Student: The target is a bacterial protein, the Activator of Hsp90 ATPase homologue 1/2-like C-terminal domain-containing protein.

Target sequence: MESVINKDTKTLVITAEFDAGRDMVWRALTERDLMRQWYFDLAEFRAEVGFKFEFWAGDDHGKRWKHLCEVTDVEPETKIGYTWKYDGYSGISHVLFELFDAKGGTLLKLTHSGIDTFPADVPELALHNFETGWNHIIDNSLKNFLEKK

Starting minibinder: SENYNLSPEELDRYLDDLRADYPGNPQLAKDVRKAIKKALKEAAAGNYDEASDLLIDAIRFIAKIKRNNPYQEDSQALVTLLLFAFDVRAKVQ

This is the structural model for those sequences.
């Protein structure tokens, strides 16, 4: 697993390889009952452009953040992307998961762009905090979920 | 999505910069150059499966350079070439 920041576009990119095939990784990213085991506990998820969803997630200090999302990109077993913003805060970002066949499994690329549109005076919404959170979610939570199947 | 369409001159410059930015990894830098150049040649010939495999190799070689230099900030060349390899692979897959 690698994480890089494109400083010119202020975009976070995370790459990871999994032994699981693209069909299994796709299900982990798009099936609500699987997502709740490793990602976030969404009430509902449908991989359909225009589908809106929201969820609360806490930080390490007890603050709860209401995420507001809308699906923008769907290509089965290939990509799923959605907008990502916070209720009560300006700015809108975009999260894109892309899946590639790789010898021995799947290569995942996560791209989180537009983080720099969030208020600069809210340190919890800084790029490095997203990098830390995504590194844990992808390299720990998703990897453990897929390897135990 | 980012547009990482590099001219041949820009690609060569970033490949030169990758080697210069990570002088402790000269063979990996050569491996990146070889993999990307051959991948583009295979893609132009319509050999998309071969191009895709070579781009995965390039991505893995770039990742090794990064892992070998854990205290060095990622150079612009490293990030640009990594994202370029992903962009080309998306187009041939």
């Amino acid at each position: 697993m690698e994480s890089v920041i494109n400083k010119d576009t202020k975009t976070l990119v995370i790459t990871a390889e999994f032994d699981a095939g693209r069909d299994m990784v796709w299900r982990a990213l798009t099936e609500r009952d699987l997502m709740r085991q490793w990602y976030f506990d969404l009430a509902e998820f449908r991989a359909e452009v225009g589908f809106k969803f929201e969820f609360w997630a806490g930080d390490d200090h007890g603050k709860r953040w209401k995420h507001l999302c809308e699906v923008t990109d769907v290509e089965p077993e290939t990509k799923i992307g959605y907008t990502w913003k916070y209720d009560g805060y300006s700015g809108i970002s975009h999260v894109l998961f892309e899946l590639f066949d790789a010898k021995g499994g799947t290569l995942l690329k996560l791209t989180h762009s537009g983080i720099d549109t969030f208020p600069a005076d809210v340190p919890e919404l800084a790029l490095h905090n997203f990098e830390t959170g995504w590194n844990h979610i992808i390299d720990n939570s998703l990897k453990n979920f897929l390897e135990k199947k | 999505s980012e547009n990482y369409n590099l001219s041949p001159e820009e690609l060569d410059r970033y490949l030169d910069d990758l080697r210069a930015d990570y002088p402790g990894n000269p063979q990996l830098a050569k491996d990146v150059r070889k993999a990307i150049k051959k991948a583009l040649k295979e893609a132009a010939a319509g050999n998309y499966d071969e191009a895709s495999d070579l781009l995965i190799d390039a991505i893995r070689f770039i990742a090794k350079i990064k892992r070998n230099n854990p205290y060095q900030e990622d150079s612009q060349a490293l990030v640009t070439l990594l994202l370029f390899a992903f962009d080309v692979r998306a187009k041939v897959q």

Tutor: The structures and binding effects here may be plausible, but all are computed rather than measured.

Student: The first round is F86Q. The binder's F86, in helix 4, rests against target T15, F100, L107 and K109. Does the change weaken the interaction?

Tutor: Yes, it is predicted to weaken greatly, and no reliable bound arrangement emerges. Glutamine's polar amide is probably a poor substitute for a ring on this largely nonpolar patch of strands.

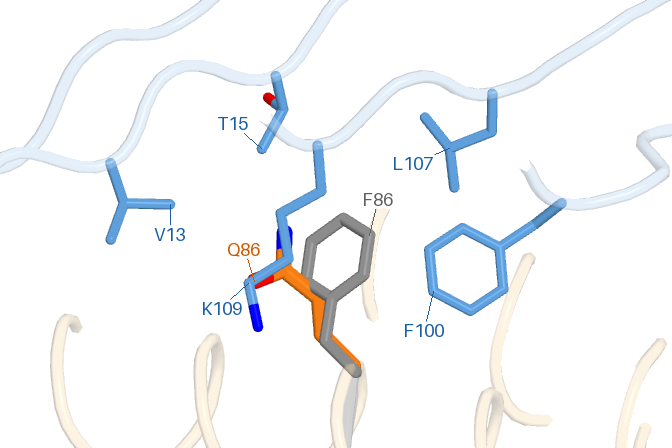
F86Q overlaid on the earlier pose near target T15, F100, L107 and K109, with the old side chain gray, the new one orange and target residues blue. Dashes in these pictures mark polar contacts in a single prediction; the text counts only contacts that most of the models share.

Student: Binder K66, in helix 3, touches target E2 and V4 and hydrogen-bonds to the backbone of S3. True or false: with K66S, the design binds less well than the starting one.

Tutor: True, far less well in the prediction, which cannot place the binder with confidence. Serine is presumably too short to reach that strand.

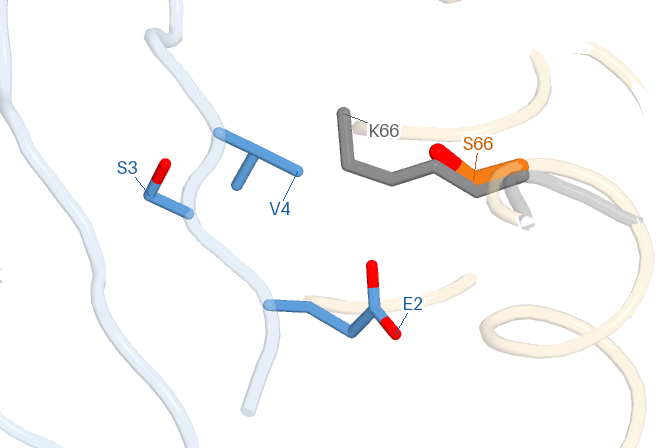
K66S overlaid on the earlier pose, beside target E2, S3 and V4.

Student: Y71 sits in a binder loop and has no lasting contact with the target. Should I worry that Y71D might wreck binding?

Tutor: No, it is expected to enhance binding greatly, and this design becomes the current lead. D71 makes no lasting contact either, so the contacts don't explain the gain.

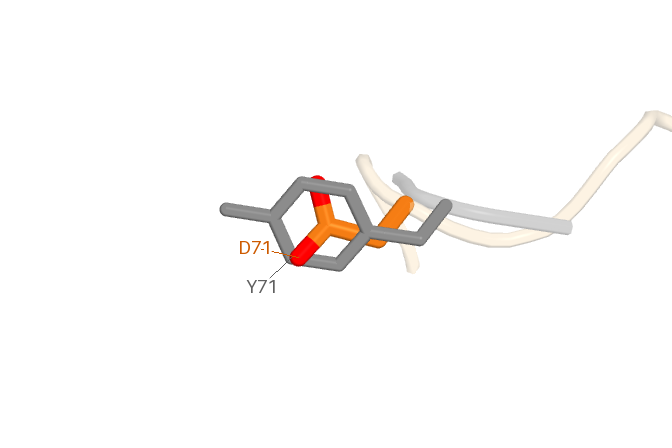
Y71D, with no target residue close enough to be drawn.

Student: Does F86R weaken the current lead's interaction, with arginine replacing the ring that meets target T15, F100, L107 and K109?

Tutor: Yes, predicted binding falls sharply, with no dependable pose. Arginine is large, but its charge likely suits neither the nonpolar surface nor the target's positive K109.

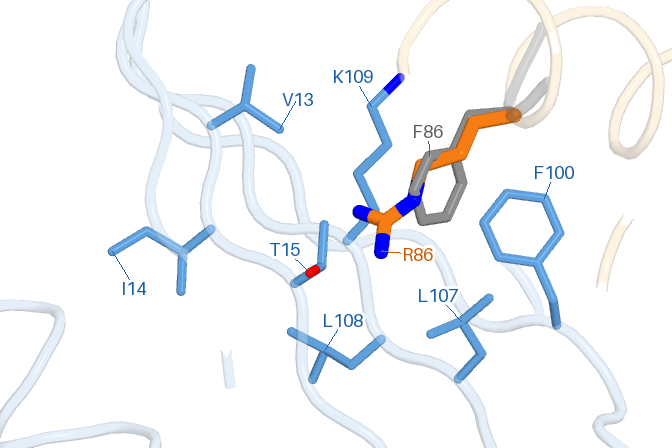
F86R overlaid on the earlier pose, among target T15, F100, L107 and K109.

Student: Binder R60, in helix 3, forms a salt bridge with target E17 but lies near the like-charged K103. True or false: R60Y binds less well than the current lead.

Tutor: True, the computed loss is large. Tyrosine still touches E17, but the salt bridge goes, as does binder Q93's hydrogen bond to target L99. Pairing with E17 seems to outweigh any repulsion from K103.

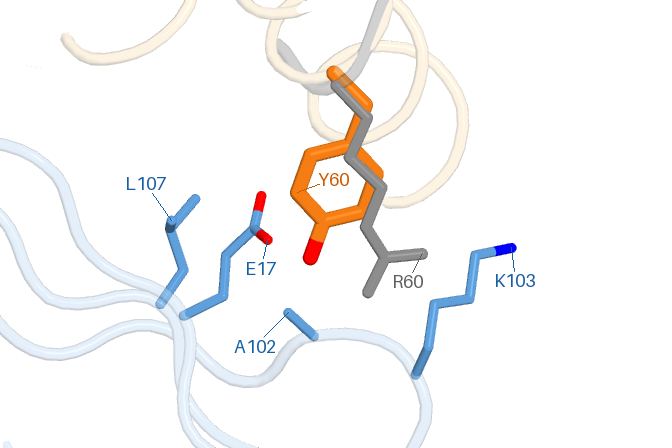
R60Y near target E17, A102, K103 and L107.

Student: Q93, the binder's terminal loop residue, touches target F100 and hydrogen-bonds to the backbone of L99 and D101. I'm worried Q93W might wreck binding. Should I be?

Tutor: Yes, binding is predicted to worsen markedly. Tryptophan lies against target R22 and D101 without those hydrogen bonds, and binder R60 loses its close packing with E17. Bulk apparently cannot replace an amide that pairs with exposed backbone.

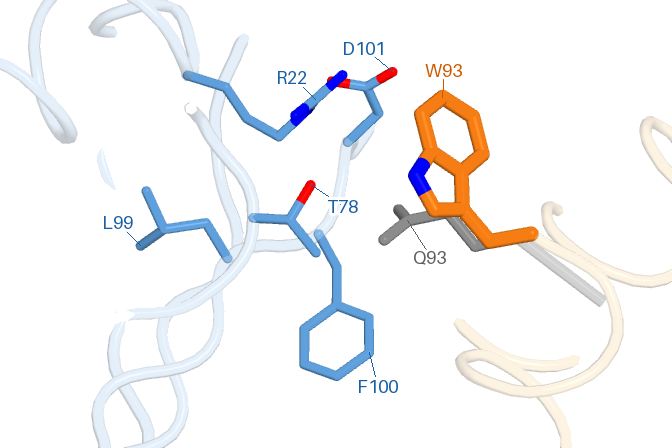
Q93W near target R22, L99, F100 and D101.

Student: Binder V79, in helix 4, nestles against target V4 and N6. Does V79I weaken the interaction?

Tutor: Yes, substantially, according to the prediction. Isoleucine keeps N6 but loses V4, suggesting that even one extra carbon spoils the fit.

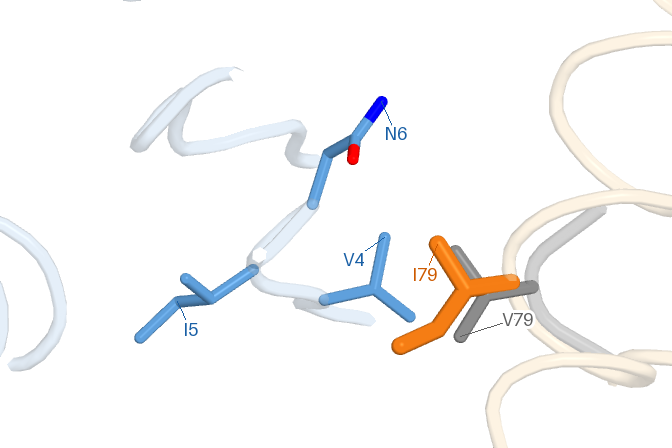
V79I beside target V4, I5 and N6.

Student: True or false: with F86H, which puts a different ring against target T15, F100, L107 and K109, the binder no longer matches the current lead.

Tutor: True, it is modelled as binding far less well, and its placement is uncertain. Histidine is smaller and more polar, so being aromatic appears insufficient.

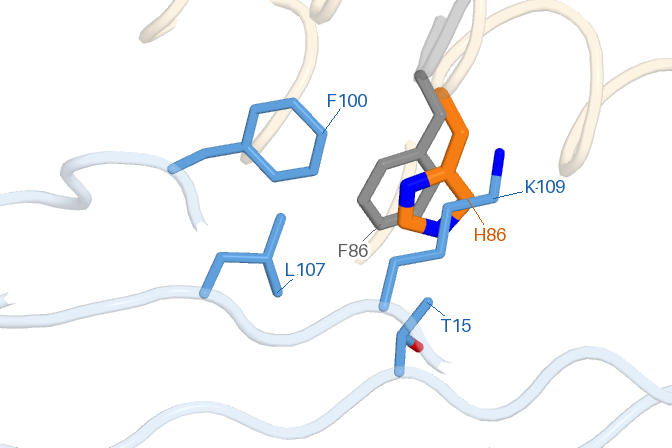
F86H near target T15, F100, L107 and K109.

Student: Should I worry about Q93L, given the glutamine's contact with target F100 and its bonds to the neighbouring backbone?

Tutor: Yes, expected binding drops steeply, and no trustworthy pose is found. Leucine is close to glutamine in size but, like tryptophan, lacks the amide, which points again to hydrogen bonding.

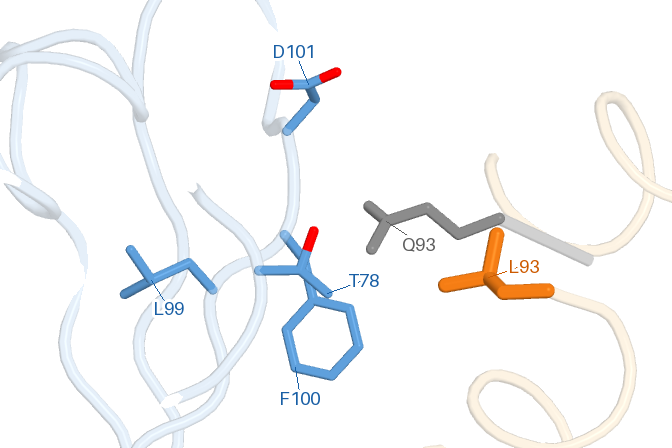
Q93L near target L99, F100 and D101.

Student: Does F86L weaken the interaction? It offers another nonpolar side chain to target T15, F100, L107 and K109.

Tutor: Yes, the predicted interaction is much weaker. Leucine retains T15 and K109 but misses F100 and L107. Binder I59 also loses target L107, R60 its packing with E17, and Q93 its bond to L99. The site seems to need both phenylalanine's breadth and its nonpolar character.

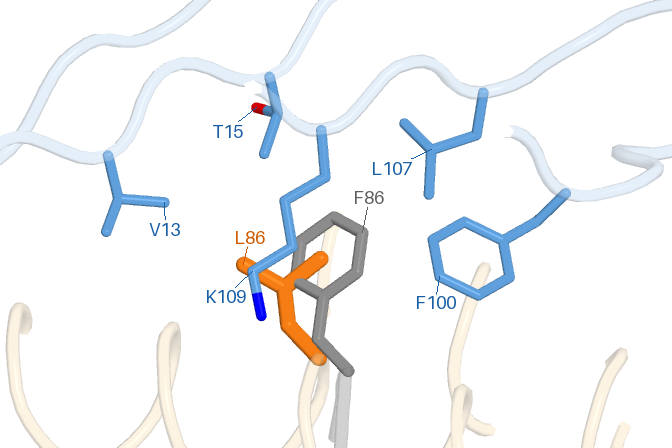
F86L among target V13, T15, F100, L107 and K109.

Student: Binder L83, in helix 4, contacts target N6 and V13. True or false: L83I binds less well than the current lead.

Tutor: True, predicted binding is weaker. Isoleucine keeps both partners, and binder D87 even gains a salt bridge with target K109, so the contacts don't account for it. Branching near the backbone may suit the helix less well.

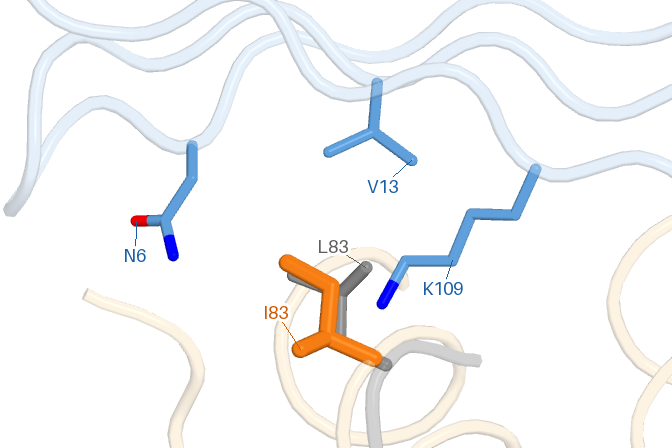
L83I near target N6, V13 and K109.

Student: I'm worried about V79L, replacing the valine that touches target V4 and N6. Should I be?

Tutor: Yes, computed binding is far worse, with no convincing docked arrangement. Both leucine and isoleucine are larger than valine, so space here is probably tight.

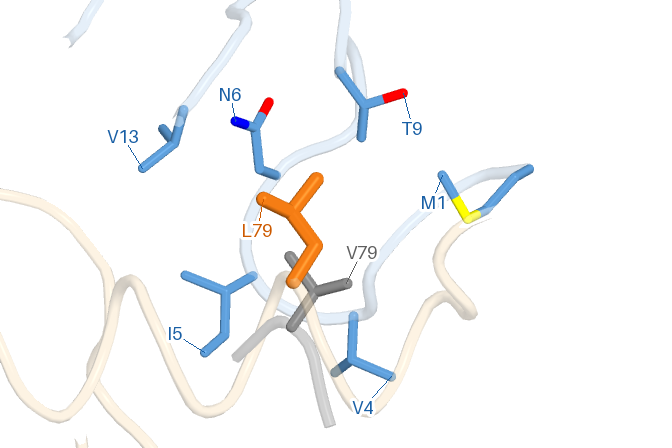
V79L near target V4, N6, T9 and V13.

Student: Binder R67, in helix 3, lies against target E2 and forms a salt bridge with it. Does R67E weaken the interaction?

Tutor: Yes, the predicted weakening is large. The new glutamate sits close to E2, likely turning attraction into repulsion, and binder Q93 loses its bond to target L99.

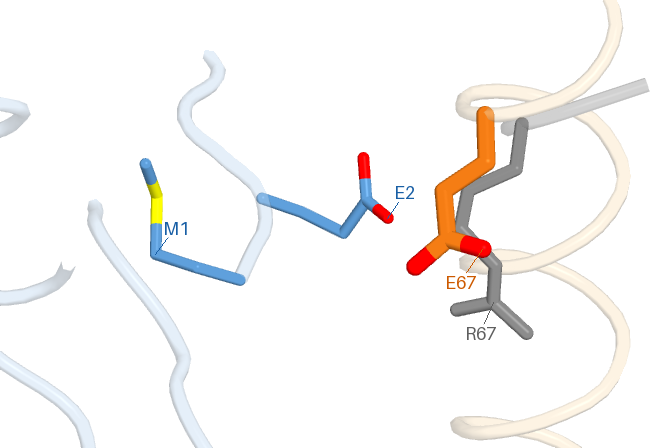
R67E beside target M1 and E2.

Student: Binder A63, also in helix 3, touches target E2. True or false: A63L binds less well than the current lead.

Tutor: False, it is predicted to bind better and becomes the current lead, keeping Y71D. E2 remains its partner, but leucine may cover more of that glutamate's nonpolar stem.

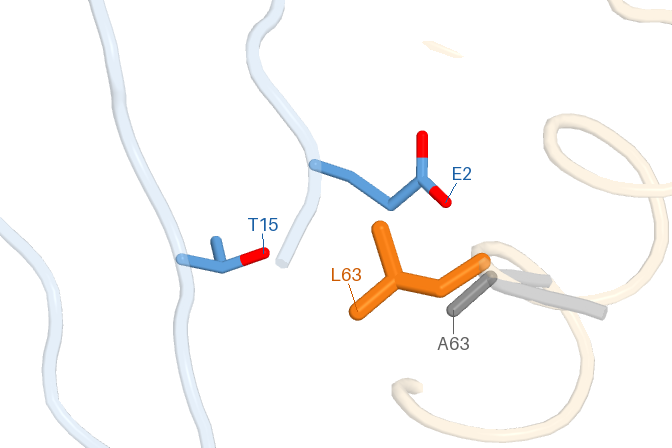
A63L near target E2 and T15.

Student: Binder R89, in helix 4, leans on target F100 and hydrogen-bonds to the backbone of D101. Should I worry that R89L might wreck binding?

Tutor: No, the prediction improves, so R89L joins Y71D and A63L in the current lead. Leucine gives up the hydrogen bond but stays against F100, whose ring plausibly prefers a nonpolar neighbour. Elsewhere, binder L63 reaches target T15, Q93 settles against D101, D53 replaces D57 as the salt-bridge partner of target K103, and binder R60 is no longer close to that lysine. These shifts may contribute too.

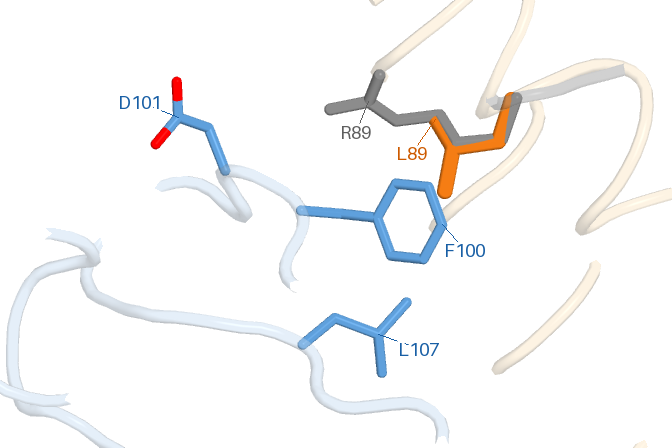
R89L near target F100, D101 and L107.

Student: Binder L63 now touches target E2 and T15. Does L63R weaken the interaction?

Tutor: No, predicted binding is essentially unaffected, and the current lead keeps leucine. Arginine forms salt bridges with target E2 and E17 and a hydrogen bond to T15, while binder D53 loses its bridge to K103. That loss, and the cost of shedding water from a charged group, may offset the gains.

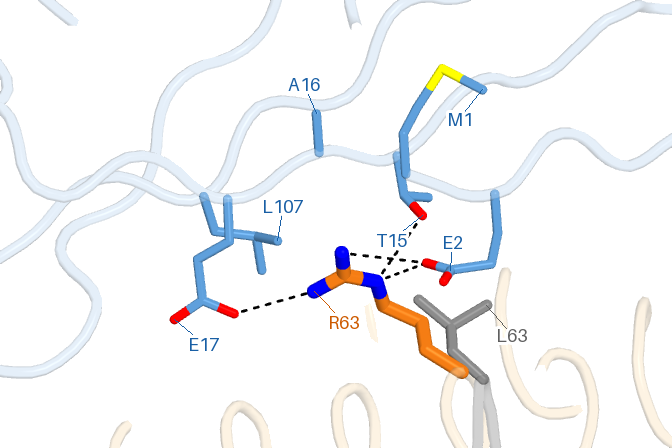
L63R near target E2, T15, E17 and L107.

Student: Which design is best overall?

Tutor: The one carrying Y71D, A63L and R89L. It is predicted to bind far better than the start, with a confidently modelled interface.

Final sequence: SENYNLSPEELDRYLDDLRADYPGNPQLAKDVRKAIKKALKEAAAGNYDEASDLLIDAIRFILKIKRNNPDQEDSQALVTLLLFAFDVLAKVQ

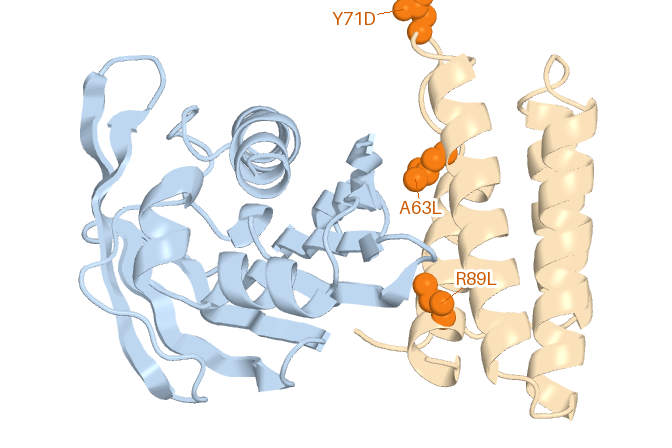
The final complex, with the target pale blue, the binder pale orange and side chains that differ from the start as orange spheres.

Student: So what does this target want from a binder?

Tutor: The predictions favor closely fitted nonpolar side chains from helix 4 against the target's strands: phenylalanine at 86 over F100 and L107, valine at 79 by V4, leucine at 83 by V13, and leucine at 89 by F100.

From helix 3, they favor K66 reaching the backbone of target S3, and R60 and R67 facing the acidic E17 and E2. Position 63 does better with leucine than alanine, and takes arginine about as well as leucine. In the loops, they favor glutamine at 93 for backbone hydrogen bonds, and aspartate over tyrosine at 71, for reasons that remain unclear.

They argue against smaller or polar residues at 86, extra bulk at 79, isoleucine at 83, a short side chain at 66, and losing the amide at 93. They also disfavor removing the positive charge at 60 or reversing it at 67.